Reading a minibinder interface on a ParB/Sulfiredoxin domain-containing protein

The binder covers a surface of this ParB/Sulfiredoxin domain-containing protein that includes a lysine-rich helix ending in a tryptophan, the loop after it, and a proline-rich stretch near the C-terminus. Every structure and outcome here is a computed prediction, untested by experiment.

Target sequence: MKVELVAIEWLRAHEETRPKKVRELAKITKKWGCYTKPLLVDRESGSILDGHHRHAVGHILNLVRLPVVLFDYLEDDSITVEPWPNCGLETLTKQDIVQMSISDELYPPKTSRHTTSWNSPPIAESLERLAKSND

Starting binder: DKEEILEVYQLLRKMQYLEEYIEDSDDDDISEVIEYFDDLYKKVKKYFKKFGGSDKLEKLIRKVVN

Folding the sequences together gives this model.
């Protein structure tokens, strides 16, 4: 798995963020000066699988690219999704995630929970680099 | 050197865990998290300065960690 930089506008959310957490994460990210964890994203649809708060932070910080890892999500058994306990859903499929991400709606915060056997390595993608269209 | 690069790798990993905690926590008050962040930042900023920024440091980490 390798980290790629993709246009922030290509990414599609499926879940709402919590605004206070976005603001807090934005403050510490700005001081830290880089992203340390890539977003997990479906290659075909641009659906965000994990990283909704970091996506929102990217908008606050005026970034034009974000670091991601692209999965062939629907076919890749190494990543799974299930609903968070008490979110009101008994089941949640990968097709549900993609369908929501291309819709005009969002799940409430803490609805989907993705688990992967791939361990995300730390990165240090600078905000200066992420603010530019190219290297 | 290798020892410093591995230390930076661990600091970046700790920052990842901190970000995950902020994202997943139900807690509205993250003052203890900010203290932990400040400690991590004090440690890592010398390396960012020494190695000429996070982008250059990332390249060095990739060479050491493979």
């Amino acid at each position: 798995m390798k980290v790629e930089l993709v246009a922030i506008e290509w990414l599609r959310a499926h879940e709402e963020t919590r605004p206070k957490k976005v603001r807090e994460l934005a403050k510490i990210t700005k001081k830290w000066g880089c992203y340390t964890k890539p977003l997990l994203v479906d290659r075909e649809s641009g659906s965000i699988l994990d990283g909704h708060h970091r996506h929102a932070v990217g908008h606050i910080l005026n970034l034009v690219r974000l670091p991601v890892v692209l999965f062939d999500y629907l076919e890749d058994d190494s990543i799974t999704v299930e609903p968070w306990p008490n979110c009101g859903l008994e089941t949640l499929t990968k097709q549900d995630i993609v369908q929501m991400s291309i819709s005009d709606e969002l799940y409430p915060p803490k609805t989907s929970r993705h688990t992967t056997s791939w361990n995300s390595p730390p990165i240090a993608e600078s905000l200066e680099r992420l603010a530019k269209s190219n290297d | 050197d290798k020892e410093e690069i591995l230390e930076v790798y661990q600091l970046l990993r700790k920052m990842q865990y901190l970000e995950e905690y902020i994202e997943d926590s139900d807690d509205d008050d993250i003052s203890e998290v900010i203290e932990y962040f400040d400690d991590l930042y004090k440690k890592v900023k010398k390396y960012f300065k020494k190695f000429g920024g996070s982008d250059k440091l990332e390249k060095l980490i990739r060479k050491v960690v493979n």

The binder has three helices, with a loop spanning positions 25 to 30 between the first two. Each trial makes several replacements in the template, the best binder so far, so no replacement is judged alone.

1. Q: Do S25→F, D28→E and Y41→F affect binding? In the binder's loop, S25 hydrogen-bonds through its backbone to target R18 and K21, while D28 has no steady partner. Y41, on helix 2, rests on target K31 and W32. A: They seem to: predicted binding weakens greatly. F25 loses target R18, E28 stays unengaged, and F41 trades target K31 for C34. Loosening both places may explain the loss.

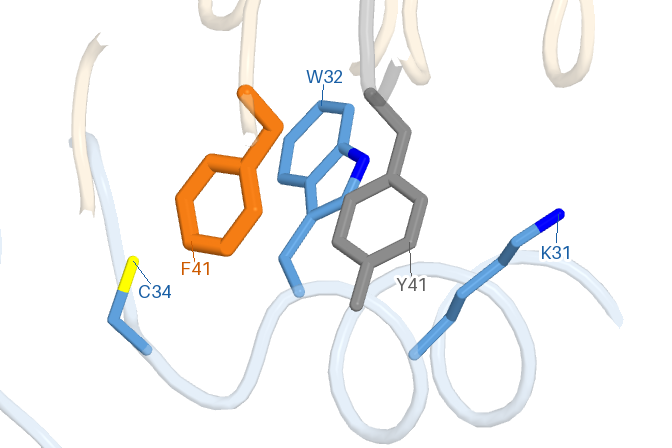
Y41→F near target K31, W32 and C34, with the old side chain gray, the new one orange and target residues blue. Each close-up shows one of several predicted models, with close polar atoms joined by dashes; the discussion ignores those that don't recur across predictions.

2. Q: Do D26→N, F37→K and E58→K improve complementarity? D26 forms salt bridges with target R18 and K110, F37 on helix 2 covers target I28, K31 and W32, and E58 on helix 3 lies against target I123 and A124, near E125. A: No, modelled binding is far worse. K58 pairs with target E125, but N26 loses the salt bridges and K37 leaves target I28 and K31. A charge beside that greasy patch is probably costly.

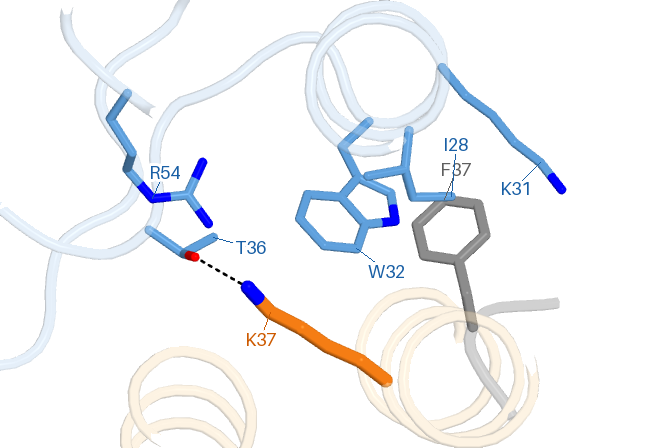
F37→K with target I28, K31, W32 and T36.

3. Q: Are Y9→Q, I22→F, D26→N and I30→L a good idea? On helix 1, Y9 touches target P122 and I22's backbone bonds to target K21. D26 pairs with target R18 and K110, and I30 meets target E24. A: A bad idea: predicted affinity drops sharply. Q9 keeps its contact and F22 spreads over target K21, E24 and L25, but L30 leaves target E24. Neutral N26 only hydrogen-bonds and packs with target K110, so the missing charge may matter.

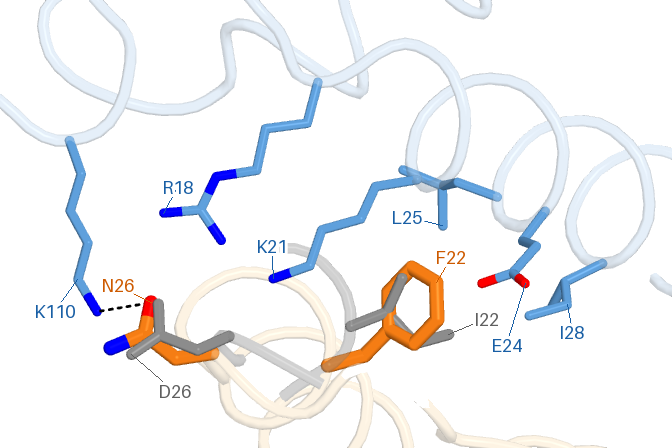
I22→F and D26→N with target R18, K21, E24, L25 and K110.

4. Q: What do E20→S, D24→P, F37→H and V44→I do to binding? Late in helix 1, E20 pairs with target K37 and D24's backbone bonds to target K110. Binder F37 and V44 both lean on target W32. A: They greatly impair predicted binding. The model cannot place the binder reliably, so no contacts explain this, though proline could distort the helix end.

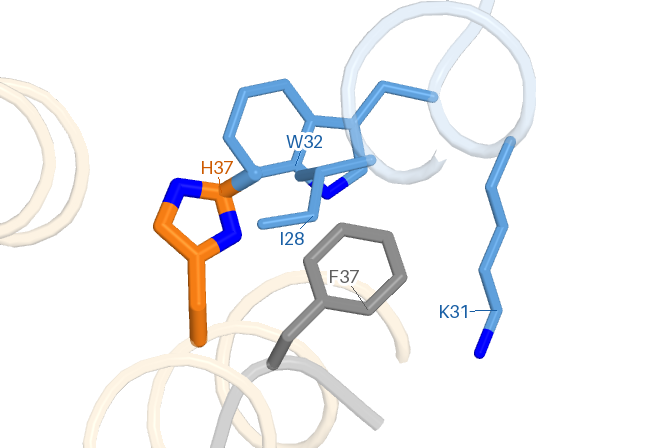
F37→H with target I28, K31 and W32.

5. Q: Would L11→I, E19→Y and D55→I hurt the binder's grip? On helix 1, L11 grazes target W32, and E19 touches target L25 and bonds to T36. D55, on helix 3, bonds to target S126 and touches R129. A: Yes, the predicted grip is much weaker. Y19 reaches target L25, T29 and R54, but I11 and I55 hold nothing steadily. Losing the hold near target R129 may contribute.

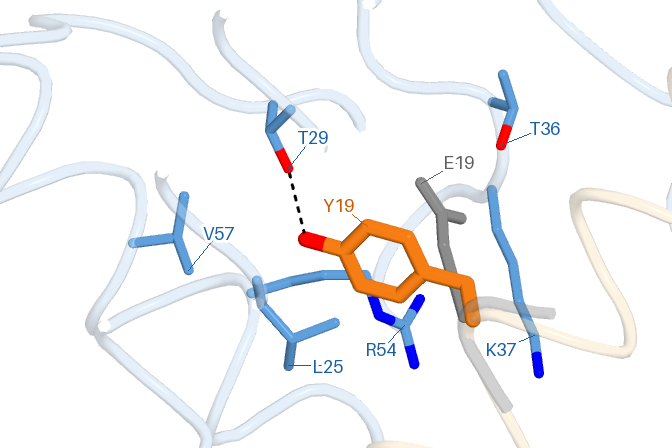
E19→Y with target L25, T29, T36 and R54.

6. Q: Do I30→F, V33→S and E58→N affect binding? I30 touches target E24, V33 on helix 2 has no steady partner, and E58 sits near the like charge of target E125. A: They seem to: predicted binding improves, and this becomes the template. F30 lies across target K20, K21 and E24, while N58 hydrogen-bonds to target E125 and the A124 backbone. S33 stays unengaged. Broader packing and relief of repulsion are plausible reasons.

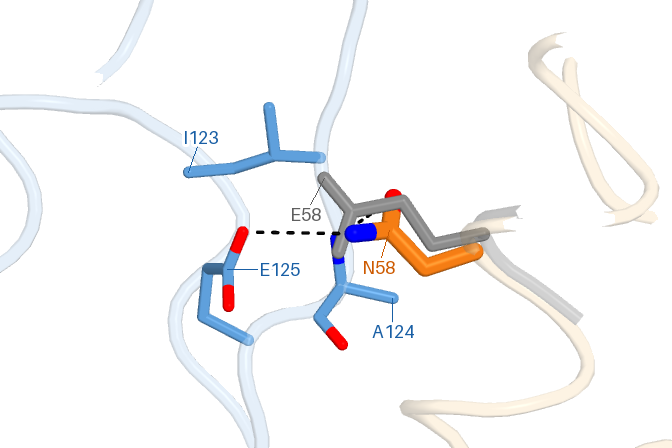
E58→N with target I123, A124 and E125.

7. Q: Do Q16→G, D26→R, D28→H and F30→L improve complementarity? Q16, midway along helix 1, bonds to the target's T36 backbone. In the loop, D26 pairs with target K110, D28's backbone bonds to target K20, and F30 covers target K20, K21 and E24. A: No, computed binding worsens. H28 keeps its bond, but G16 hardly reaches the target, R26 faces target K110 with the same charge, and L30 retains only target E24. Any of these could cost affinity.

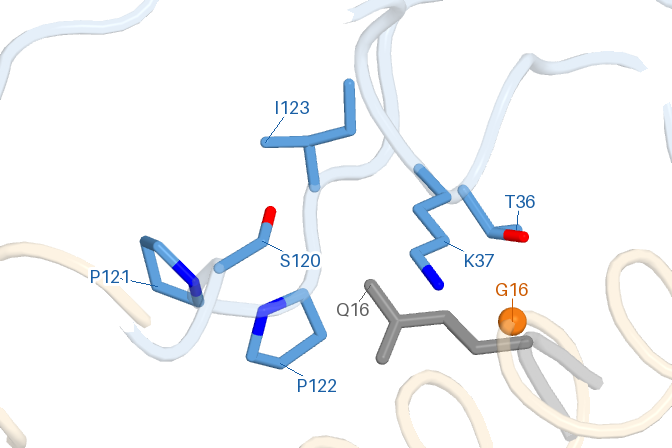
Q16→G with target T36, K37 and P122.

8. Q: Are M15→S, I22→D and N58→F a good idea? On helix 1, M15 nestles against target I28, W32 and T36, and I22 against target L25. N58 bonds to target A124 and E125. A: A bad idea: expected binding falls steeply, and no trustworthy arrangement emerges. Polar groups now replace greasy ones, and a ring replaces a hydrogen-bonding amide, which probably mismatches all three sites.

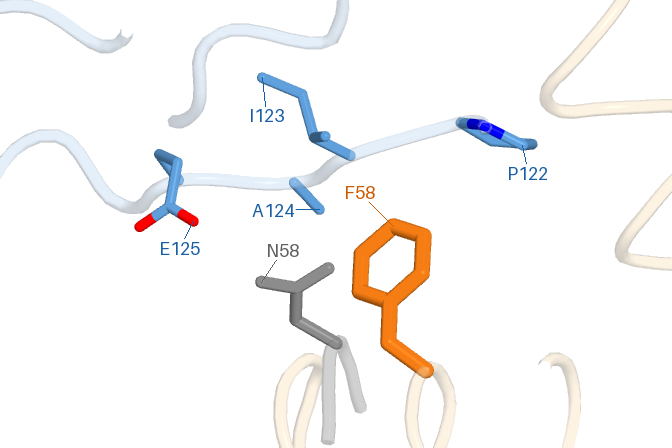
N58→F with target I123, A124 and E125.

9. Q: What do I34→V, F37→S and S54→A do to binding? I34 on helix 2 brushes target E24, and F37 covers target I28, K31 and W32. S54 on helix 3 touches target C34 and bonds to the A124 backbone. A: They leave predicted binding about unchanged, and the template stays. V34 remains peripheral, S37 touches target I28 and hydrogen-bonds to W32, and A54 meets target A124 and S126. A ring at position 37 appears dispensable.

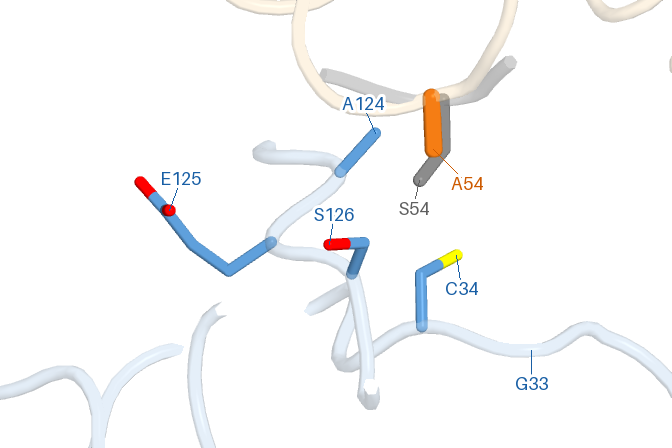
S54→A with target C34, A124 and S126.

10. Q: Would E20→D, E23→A, L40→A and R62→F hurt the grip? E20 pairs with target K37, and E23 on helix 1 with target R54. L40 on helix 2 touches target W32, while R62 on helix 3 has no steady partner. A: Yes, the modelled grip weakens greatly. D20 keeps its salt bridge and F62 stays free, but the alanines give up target R54 and W32, the likelier causes.

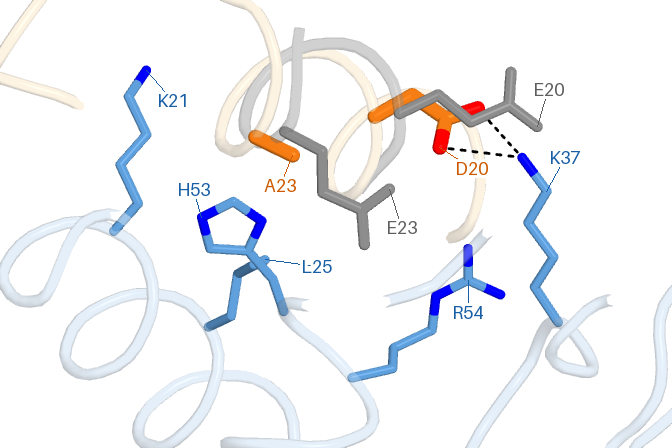
E23→A and E20→D with target K21, L25, K37 and R54.

11. Q: Do D24→L, D28→G, F37→Y and L40→H affect binding? The backbones of D24 and D28 bond to target K110 and K20, respectively, while F37 and L40 press on target W32. A: They seem to: predicted binding is far weaker. L24 keeps its bond, G28 loses its own, and neither Y37 nor H40 holds the target. Helix 2 may be unable to seat these polar rings.

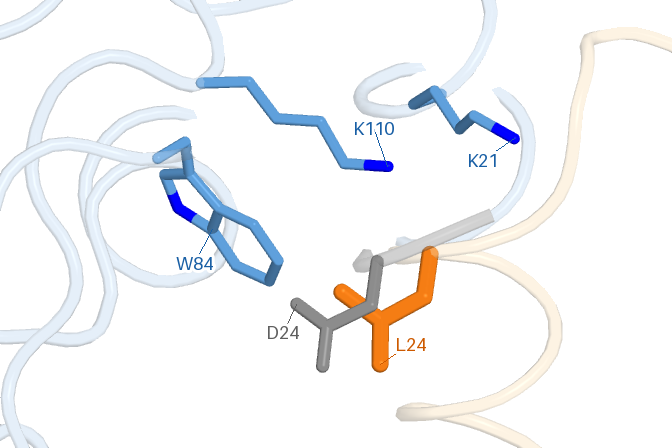
D24→L with target K21, W84 and K110.

12. Q: Do I22→E, D28→Y and N58→M improve complementarity? I22 touches target L25, D28's backbone bonds to target K20, and N58 bonds to target A124 and E125. A: No, computed binding worsens greatly. E22 leaves target L25, Y28 only skims the surface, and M58 touches target I123 and A124 without hydrogen bonds. Greasy contact seems a poor substitute there.

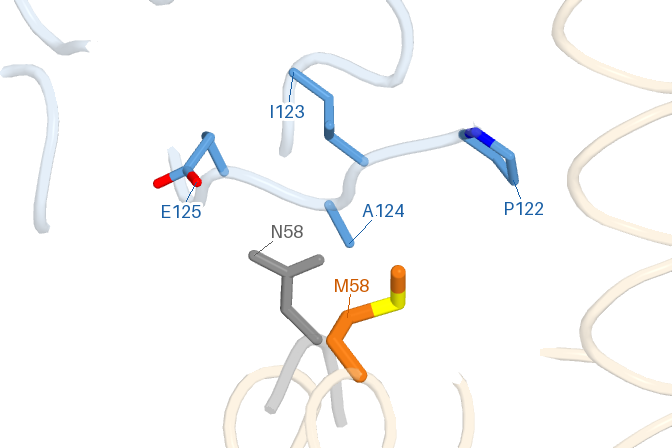
N58→M with target I123, A124 and E125.

13. Q: Are F37→L, F48→V and D55→T a good idea? F37 covers target I28, K31 and W32, F48 on helix 2 also reaches target W32, and D55 holds target S126 and R129. A: A bad idea: predicted affinity drops sharply. L37 retains only target W32, V48 loses it, and T55 has just glancing contacts. Thinner packing around the tryptophan may be partly responsible.

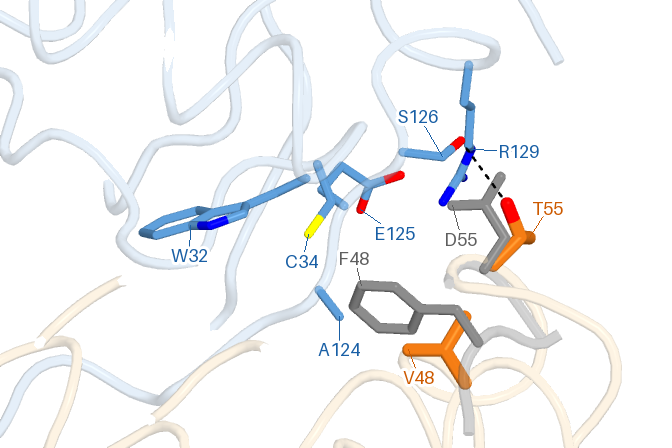
D55→T and F48→V with target W32, S126 and R129.

14. Q: What do L11→P, R13→N, I34→Y and Y41→F do to binding? L11 grazes target W32, R13 on helix 1 bonds to the target's S120 backbone, I34 brushes target E24, and Y41 rests on target K31 and W32. A: They severely impair modelled binding. Y34 bonds to target E24, but N13 loses its bond and F41 again leaves target K31. P11 makes no steady contact and probably disrupts helix 1.

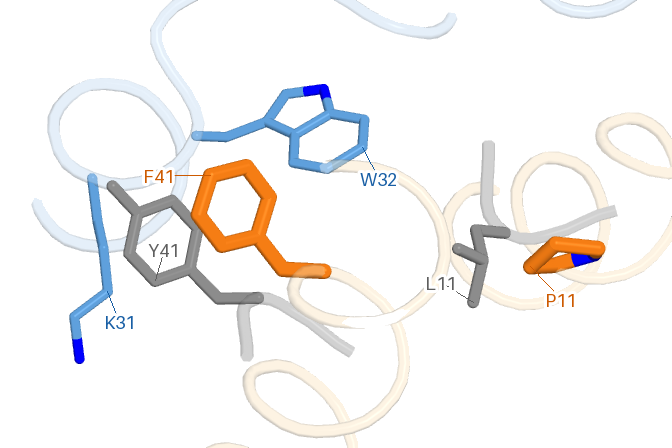
Y41→F and L11→P with target K31 and W32.

15. Q: Would Y9→I, E19→I, S54→P and R62→Q hurt the grip? Y9 touches target P121 and P122, E19 meets target L25 and T36, S54 meets target C34 and A124, and R62 is unengaged. A: No, the predicted grip improves, and this becomes the template. I9 keeps target P122, I19 fits against target L25, K37 and R54, P54 adds target S126, and Q62 bonds to the target's P122 backbone. Compact nonpolar packing and the new bond may together outweigh the hydrogen bonds given up.

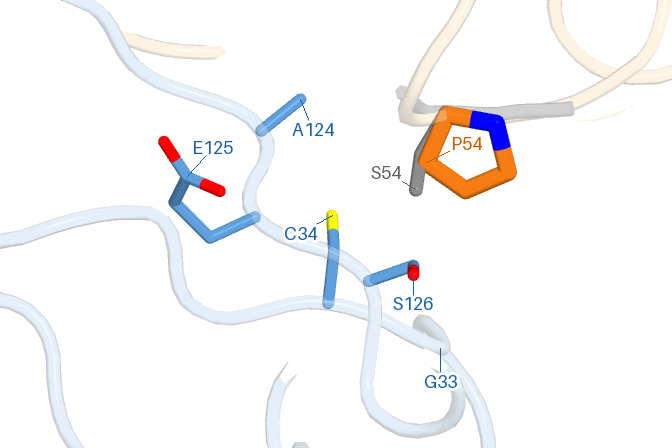
S54→P with target C34, A124 and S126.

16. Q: Do L11→R, F48→D and N58→L affect binding? L11 grazes target W32, F48 leans on it, and N58 bonds to target A124 and E125. A: They seem to: expected binding weakens greatly. R11 and D48 have no steady partners, and L58 scarcely reaches the target. Charges probably suit the tryptophan's surroundings poorly, and leucine's side chain cannot hydrogen-bond.

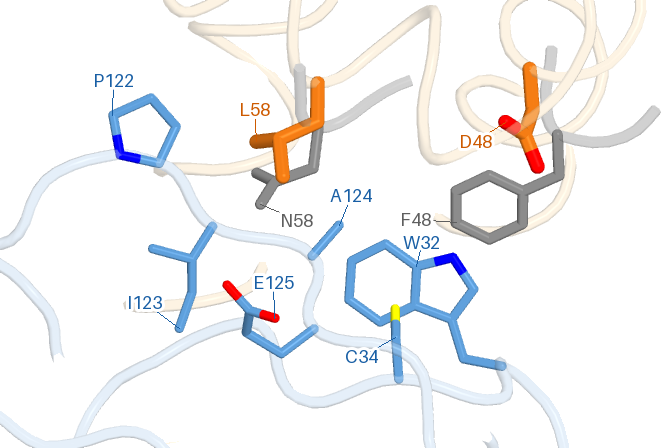
N58→L and F48→D with target W32, A124 and E125.

17. Q: Do I19→F, Y41→W and P54→Y improve complementarity? I19 touches target L25, K37 and R54, Y41 target K31 and W32, and P54 target C34, A124 and S126. A: No, predicted binding worsens. W41 keeps its partners, but F19 loses target K37, and Y54 leaves target A124 for W32 and G33. These rings may be too bulky.

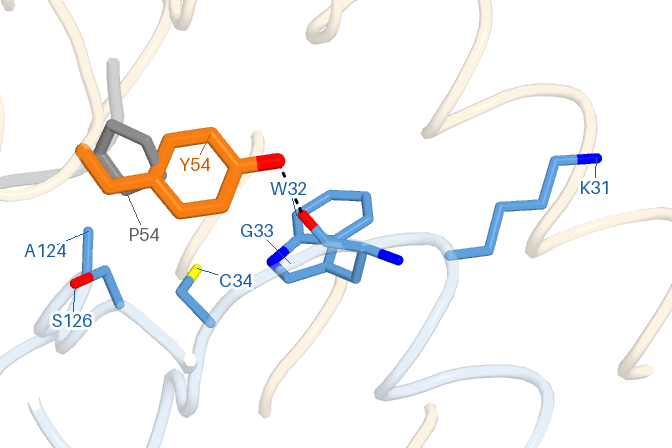
P54→Y with target W32, G33, C34, A124 and S126.

18. Q: Are D24→V, F37→V and D55→F a good idea? D24 touches target W84 and bonds to K110 through its backbone, F37 covers target I28, K31 and W32, and D55 holds target S126 and R129. A: Neither good nor bad: predicted binding roughly holds steady, and the template stays. V24 keeps its contacts, V37 retains target I28 and W32, and F55 rests on target R129. The side-chain bonding to target S126 appears expendable.

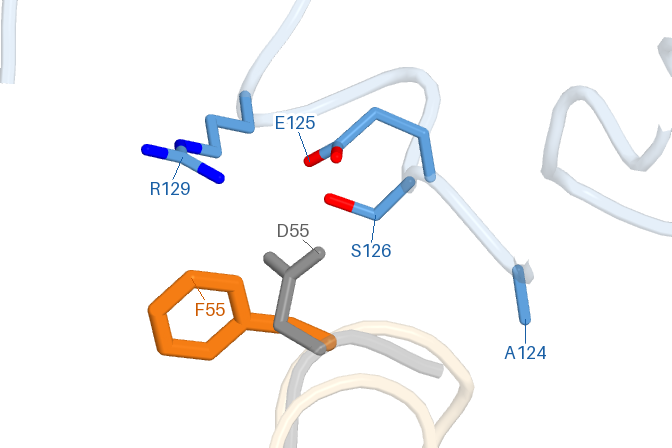
D55→F with target S126 and R129.

19. Q: What do L18→I, E23→N and P54→L do to binding? L18 on helix 1 brushes target I28, E23 touches target L25 and H53 and pairs with R54, and P54 meets target C34, A124 and S126. A: They greatly impair computed binding. I18 loses contact, L54 keeps its partners, and N23 retains only a backbone bond to target K21. Losing glutamate's reach and charge is a likely cause.

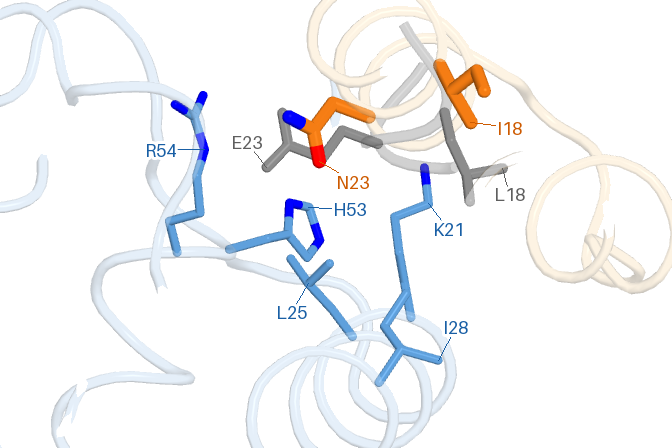
E23→N and L18→I with target K21, L25, I28, H53 and R54.

The best design is the template from trial 15, carrying I30→F, V33→S and E58→N along with Y9→I, E19→I, S54→P and R62→Q. It is predicted to bind far better than the start, with a confidently modelled interface.

Final binder: DKEEILEVIQLLRKMQYLIEYIEDSDDDDFSESIEYFDDLYKKVKKYFKKFGGPDKLNKLIQKVVN

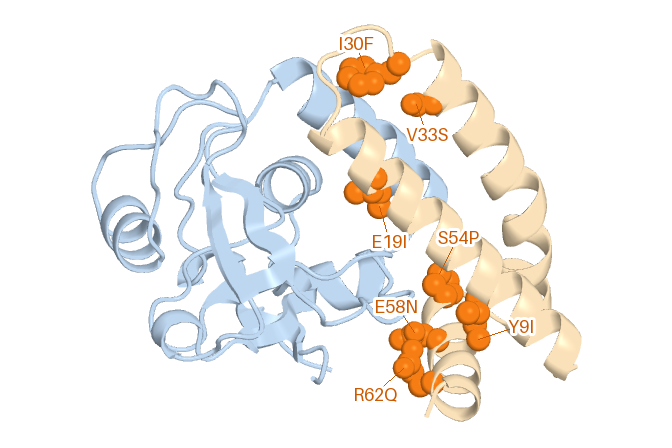
The final complex, with the target pale blue, the binder pale orange and side chains that differ from the start as orange spheres.

What does this target want? Bearing in mind that replacements came in groups, the predictions favor a nonpolar cradle for target W32, built from binder L12, M15, L40, Y41, V44 and F48. Position 37 accepts phenylalanine, serine or valine, each of which also reaches target I28. Binder I19 and I22 cover target L25, and F30 lies over the nearby lysines.

Around that core, the predictions favor acids at binder positions 20, 23 and 26, facing target K37, R54 and K110. They favor amides at 16, 58 and 62 to hydrogen-bond with the target's proline-rich stretch, a compact residue at 54, and a side chain at 55 that reaches target R129. They disfavor charges or shortened side chains at 40 and 48, acids at 22, bulk at 19 and 54, greasy residues at 58, and proline within helix 1.